# Side-chain replacements in a nanobody against a RelE/ParE family toxin

The target is a bacterial RelE/ParE family toxin from a type II toxin-antitoxin system.

Target sequence: MYRIQLARRAERGLRRIRQGDPTSYQRIAEAIRSLARDPQPAGVVKMAMFDPPAWRLRVGQYRVVYEIHETEVVIVGVNVAPRGEVYR

Starting nanobody, numbered sequentially along the chain: QVQLQESGGGLVQAGGSLRLSCAASGSTSSVDTYGWYRQAPGKLRELVAAIADEDYTGYADSVKGRFTISRDNAKNTVYLQMNSLKAEDTAVYYCNAVGMTRYGVPSYWGQGTQVTVSS

Backbone model:
């Protein structure tokens, strides 16, 4: 089971979502907790051009961007997903 | 670290109203949002409503216009006012609290309260 860490950008993104869209905040929080058990769920996209590689997962109109390390998942950002982004 | 206790469930006729309460205790200052979820037999649990503060609320489409989430900070209590109830609203209703730390988004659940809407 991975540990979760939230980067400062992710915390700021979550705070903005909480204030404007608390139901999405709830769903995003559930998705983040699930990454501790399975960091590569169905629908995740690897962003291989990043160093280290990043992963993105869509939750409603938002995306969660994160890194997978040996013992932890680092949530790098949470924001509105760009229009036209492909998720599997 | 956060304890939640729901109350106010019961049997009500379709078209009626009911108010659920969720009393929170413990480290409640660490809670960022409260939510109400429901789960009917054989169905997945679904988010019904959430509140960050008095002005920041959200609702599932299936209950919008009929349900109102609110909170009383002096009593550490969250409410769900349910009006125009339908048979489809029959479920166990759960209160949920979610926080945010550098190390995660911890979540706490109540034990649930049954709402039954007779037609």
């Amino acid at each position: 089971m991975y540990r979760i860490q939230l980067a400062r950008r992710a915390e700021r993104g979550l705070r903005r979502i909480r204030q404007g869209d608390p139901t999405s905040y709830q769903r995003i929080a559930e998705a983040i907790r699930s990454l501790a058990r399975d960091p590569q769920p169905a629908g995740v996209v690897k962003m291989a051009m990043f160093d280290p590689p990043a992963w993105r997962l869509r939750v409603g109109q938002y995306r969660v961007v994160y890194e997978i390390h040996e013992t932890e998942v680092v949530i790098v950002g949470v924001n509105v997903a760009p229009r036209g982004e492909v998720y599997r | 670290q956060v304890q939640l206790q729901e109350s106010g469930g019961g049997l009500v006729q379709a078209g009626g109203s009911l108010r659920l309460s969720c009393a929170a205790s413990g480290s409640t200052s660490s809670v960022d949002t409260y939510g109400w979820y429901r789960q009917a037999p054989g169905k997945l649990r679904e988010l019904v409503a959430a509140i960050a503060d008095e002005d920041y609320t959200g609702y599932a489409d299936s209950v919008k216009g009929r349900f109102t989430i609110s909170r009383d900070n002096a009593k550490n209590t969250v409410y769900l006012q349910m009006n125009s109830l339908k048979a489809e609203d029959t479920a166990v209703y759960y209160c949920n609290a979610v926080g945010m730390t550098r190390y995660g988004v911890p979540s706490y659940w109540g034990q649930g309260t049954q709402v039954t809407v007779s037609s």

All structures and binding outcomes here come from a structure prediction model, and none has been measured experimentally.

## The CDR3 and CDR1 contacts

M100Y is predicted to diminish binding greatly. In the starting design, Met100 of CDR3 lies against the target's Leu6, Glu11 and Leu14, whereas the tyrosine design has no reliable placement. A rigid, polar-tipped ring may fit this partly hydrophobic patch less readily than flexible methionine.

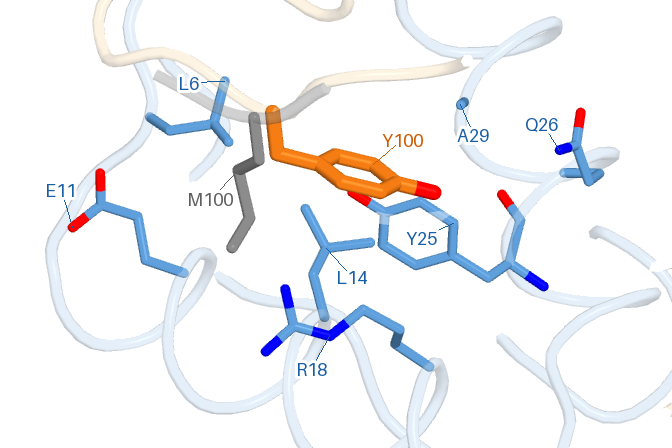
M100Y laid onto the earlier pose near target Leu6, Glu11 and Leu14, with the old side chain gray, the new one orange and target residues blue. These views use one predicted model apiece and draw its polar contacts as dashes; a bond that most other predictions lack is treated as absent in the text.

With T33S in CDR1, predicted binding is stronger. Thr33 touches the target's Arg18 and Tyr25 and hydrogen-bonds to Gln26. Serine loses only the Arg18 contact, suggesting that the hydroxyl is useful and the methyl dispensable, though the contacts do not explain the gain. This design becomes the running best.

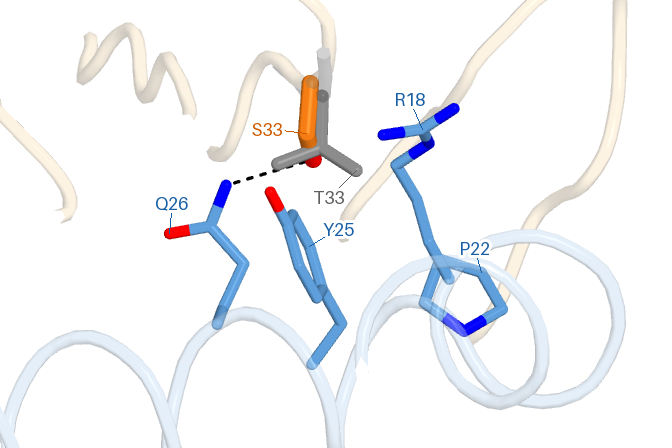
T33S beside target Arg18, Tyr25 and Gln26.

G58E/S107M is far less likely to bind, by the model, than the running best. Gly58 of CDR2 only grazes the target's Pro22 and Thr23, while Ser107 of CDR3 rests against its Arg33. Both replacements add bulk, but without a dependable modelled complex neither can be singled out.

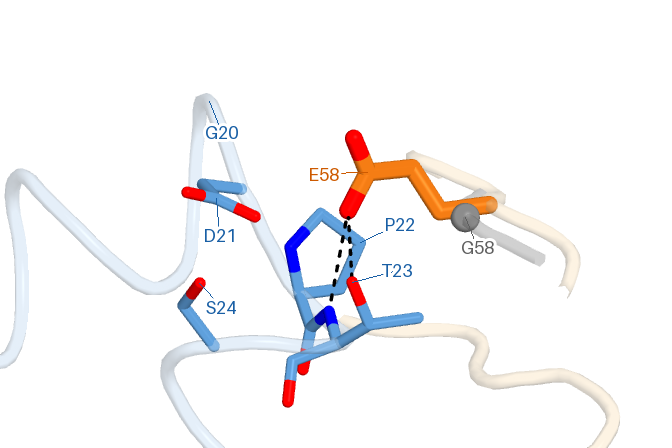
G58E near target Pro22 and Thr23.

The CDR3 pair M100L/R102G is computed to be unfavorable. Leu100 keeps the target's Leu14 and gains Tyr25 but loses Leu6 and Glu11, and the nanobody's Val98 leaves Tyr25. Gly102 retains the backbone hydrogen bonds of Arg102 to target Leu6 and Glu11. Leucine's shorter reach or glycine's flexibility could account for the loss.

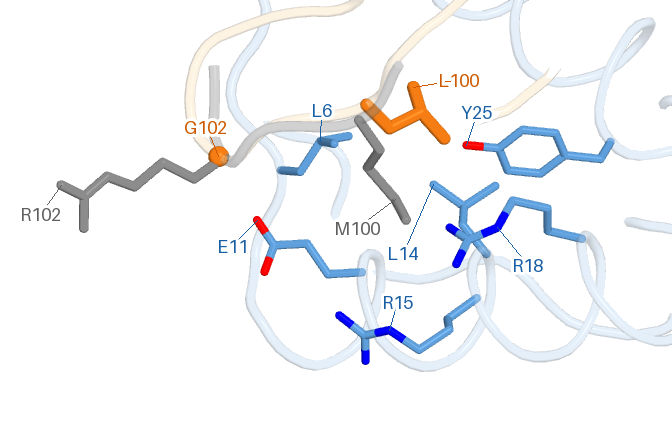
M100L/R102G with target Leu6, Glu11, Leu14 and Tyr25.

Predicted binding is weaker with D32L/Y34D in CDR1. Asp32 lies against the target's Arg18 and Tyr25, forming a salt bridge with the former and a hydrogen bond with the latter. Leucine can form neither and holds no persistent contact, while position 34 skims target Gln26 both before and after. Elsewhere, Ser33 gains target Arg18, and Met100 trades Leu6 for Tyr25. The lost polar bonds are a plausible cause, although removing the Tyr34 ring may also matter.

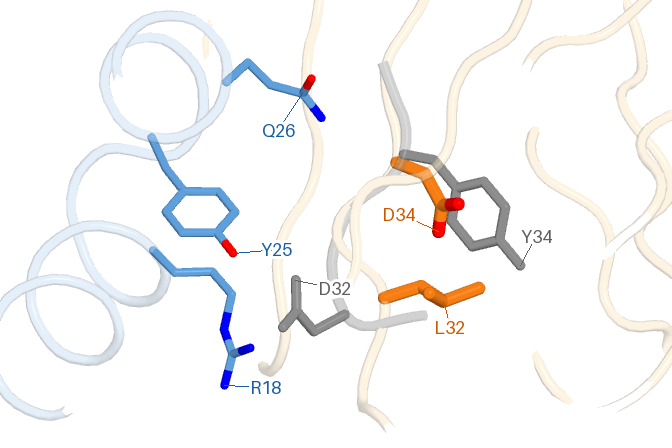
D32L/Y34D beside target Arg18, Tyr25 and Gln26.

## CDR2 near the target's Arg18 and Pro22

A52V makes the nanobody much less likely to bind, by the model. The methyl of Ala52 sits against the target's Arg18, and with valine no credible complex emerges. There may be too little room for a branched side chain.

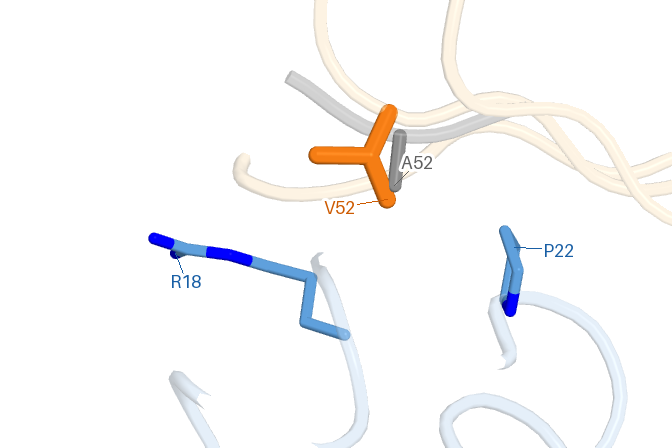
A52V next to target Arg18 and Pro22.

A52P is computed to be strongly unfavorable. Proline in place of the alanine beside target Arg18 also leaves the pose unresolved. Like valine it is larger, consistent with a tight space, and it additionally constrains the backbone and removes an amide hydrogen.

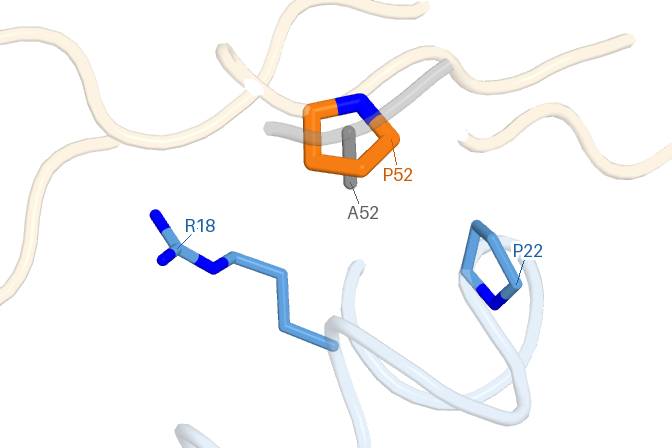
A52P next to target Arg18 and Pro22.

The T57H design is predicted to bind far more weakly. Thr57 merely brushes the target's Pro22, yet the histidine design cannot be placed with confidence. So light a contact does not explain the result, and threonine may instead support the nanobody's own strand.

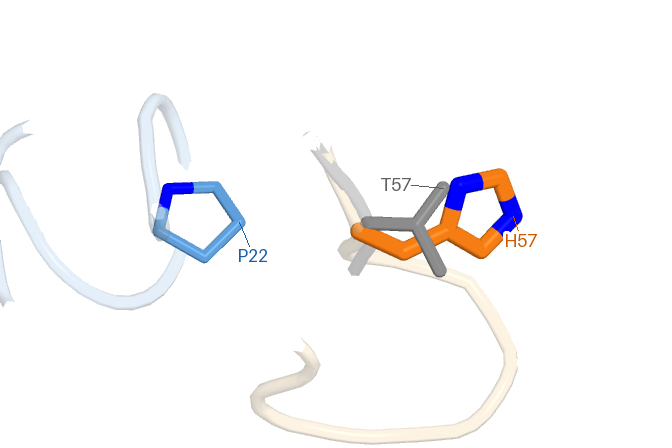
T57H near target Pro22.

## CDR3 along the target's helix and strand

V105E is predicted to diminish binding sharply. Val105 nestles against the target's helical Ala29 and Ile32, and its backbone hydrogen-bonds to Arg33. The glutamate design has no trustworthy pose, probably because this nonpolar surface cannot compensate for burying a charge.

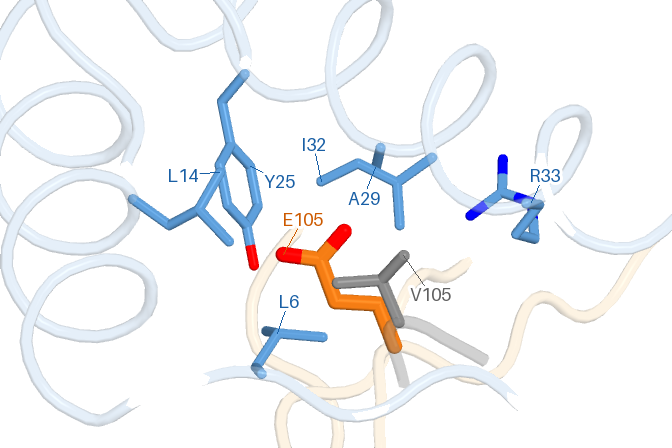
V105E laid onto the earlier pose, with target Ala29, Ile32 and Arg33.

For R102P/S107D, predicted binding is much weaker. The nanobody adopts a different pose, in which Pro102 meets the target's Tyr62 and Val80 and Asp107 has no lasting contact. Previously, Arg102 paired its backbone with the target strand at Leu6, and Ser107 touched Arg33. Proline lacks the amide hydrogen often needed for such pairing, which glycine retained, but the aspartate may share responsibility.

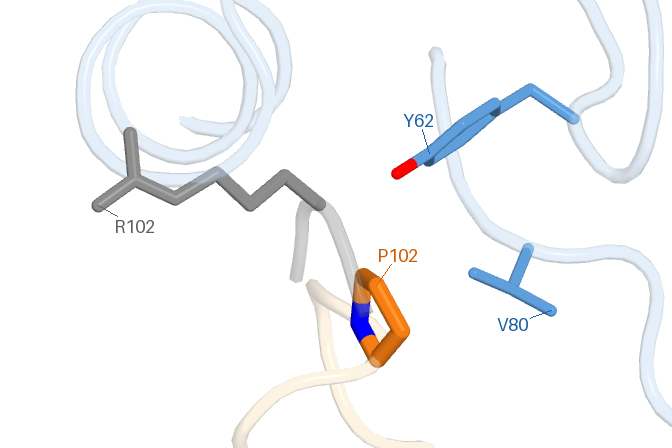
R102P with target Tyr62 and Val80, the old binder laid onto the new pose.

## The CDR1 and CDR2 surface

D32N/D55G is predicted to boost binding. Asn32 gives up the salt bridge to the target's Arg18 but still touches it and keeps the hydrogen bond to Tyr25. Position 55 in CDR2 has no sustained contact as either residue. The nanobody's Glu54 takes over from Asp53 in bridging to Arg18, while Val98 shifts from target Tyr25 to Ala29 and Met100 from Leu6 to Tyr25. Position 32 thus appears not to need a charge, although the gain cannot be assigned to either replacement. Both are carried into the new running best.

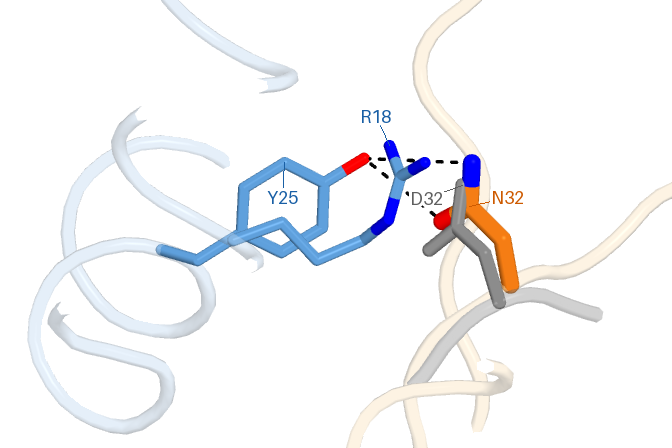
D32N beside target Arg18 and Tyr25.

Y56F/G58Y leaves the design far less likely to bind, by the model. Tyr56 lies against the target's Gln19, and Gly58 is at the fringe of Pro22 and Thr23. No reliable complex remains to show whether the missing hydroxyl or the added ring is responsible.

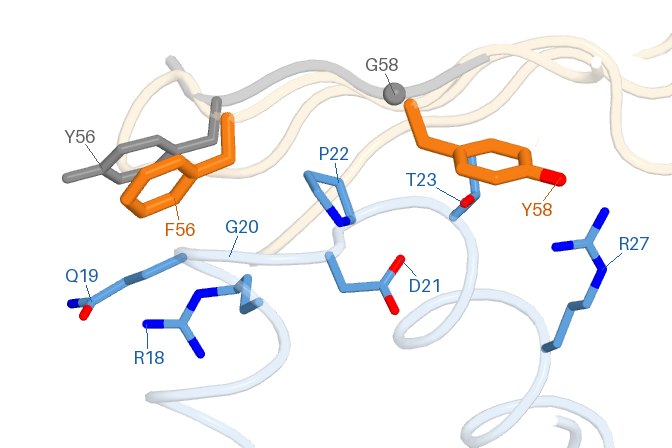
Y56F/G58Y laid onto the earlier pose, near target Gln19, Pro22 and Thr23.

Y56R/G58P is computed to be highly unfavorable. The pose is uncertain, with no assurance that the Gln19 contact survives. Arginine could bring positive charge near the target's Arg18, and proline could distort CDR2, but these effects are not separated.

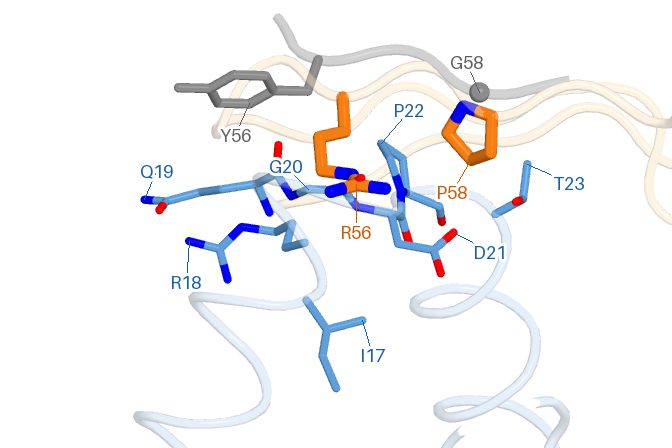
Y56R/G58P laid onto the earlier pose, near target Arg18, Gln19 and Pro22.

## Positions within CDR3

With G99I, the nanobody is predicted to bind more tightly. Gly99 has only a glancing contact with the target's Tyr25, and Ile99 has no consistent contact at all. Its neighbors shift, however: Val98 returns from target Ala29 to Tyr25, and Met100 leaves Tyr25 and Ala29 to regain Leu6. Glu54 also picks up target Gln19. Isoleucine may act indirectly by stiffening the loop, and this design becomes the running best.

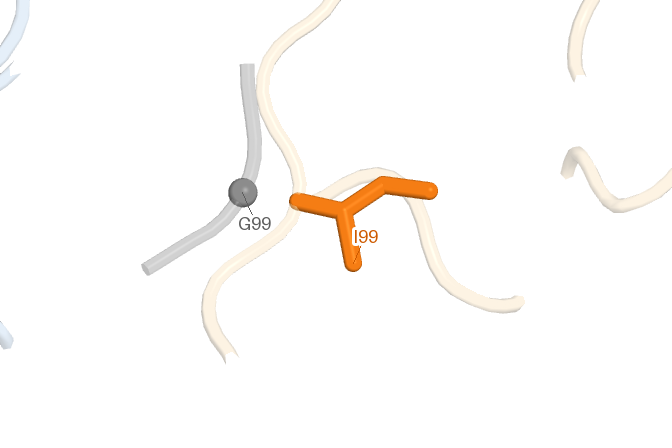
G99I, with no target residue close enough to be drawn.

Predicted binding is far weaker after V105S. Serine removes the branched hydrocarbon that covers the target's Ala29 and Ile32, and no convincing pose is found. Since neutral serine fares poorly just as glutamate does, the loss of nonpolar contact is the likely common cause.

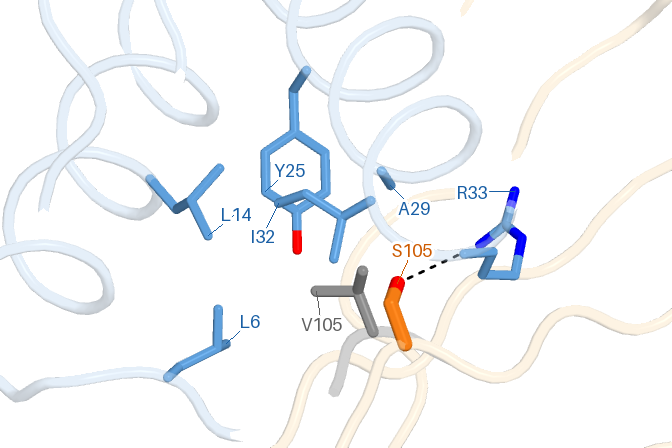
V105S with target Ala29, Ile32 and Arg33.

## CDR2 around the target's Asp21 and Thr23

Y56D/G58Q leaves predicted binding essentially unchanged. Asp56 touches the target's Gln19 and Pro22, as Tyr56 does in the running best. Where glycine hardly reached the target, Gln58 lies along Asp21, Pro22 and Thr23, hydrogen-bonding to Asp21 and Thr23, including the latter's backbone. Position 58 can therefore hold a sizable side chain, at least alongside Asp56. The extra bonds bring no net gain, perhaps offset by desolvation or loss of the aromatic ring, and the pair is not carried forward.

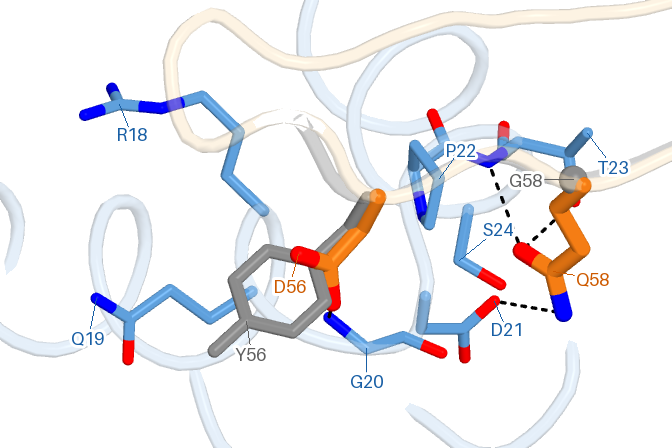
Y56D/G58Q with target Gln19, Asp21, Pro22 and Thr23.

## What the target favors

The best design overall carries D32N/T33S/D55G/G99I. It has a confidently modelled interface and is predicted to bind far more tightly than the starting nanobody.

Its sequence is: QVQLQESGGGLVQAGGSLRLSCAASGSTSSVNSYGWYRQAPGKLRELVAAIADEGYTGYADSVKGRFTISRDNAKNTVYLQMNSLKAEDTAVYYCNAVIMTRYGVPSYWGQGTQVTVSS

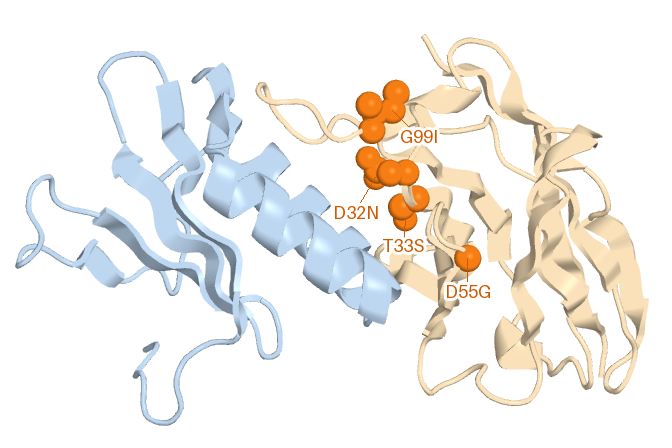
The whole final complex, with the target pale blue, the binder pale orange and side chains that differ from the start as orange spheres.

The predictions favor nonpolar CDR3 side chains: flexible Met100 against the target's Leu6, Glu11 and Leu14, Val105 against Ala29 and Ile32, and Val98 against Tyr25. Isoleucine at 99 seems to support this arrangement, and position 102 pairs with target Leu6 through its backbone.

Around the target's Arg18, Tyr25 and Gln26, they favor the small polar Asn32 and Ser33, a compact Ala52, and an acidic partner for Arg18, here Glu54. Tyr56 covers target Gln19 and Pro22. The nanobody's Tyr37, Leu47 and Ala50, never varied, complete the interface along target Pro22, Thr23, Gln26 and Arg27.

The replacements to avoid, by the model, are tyrosine at 100, polar or charged residues at 105, valine or proline at 52, and histidine at 57. Leucine at 32 or 100, proline at 102, and most changes tried at 56, 58 and 107 also warrant caution, although they were assessed only in pairs.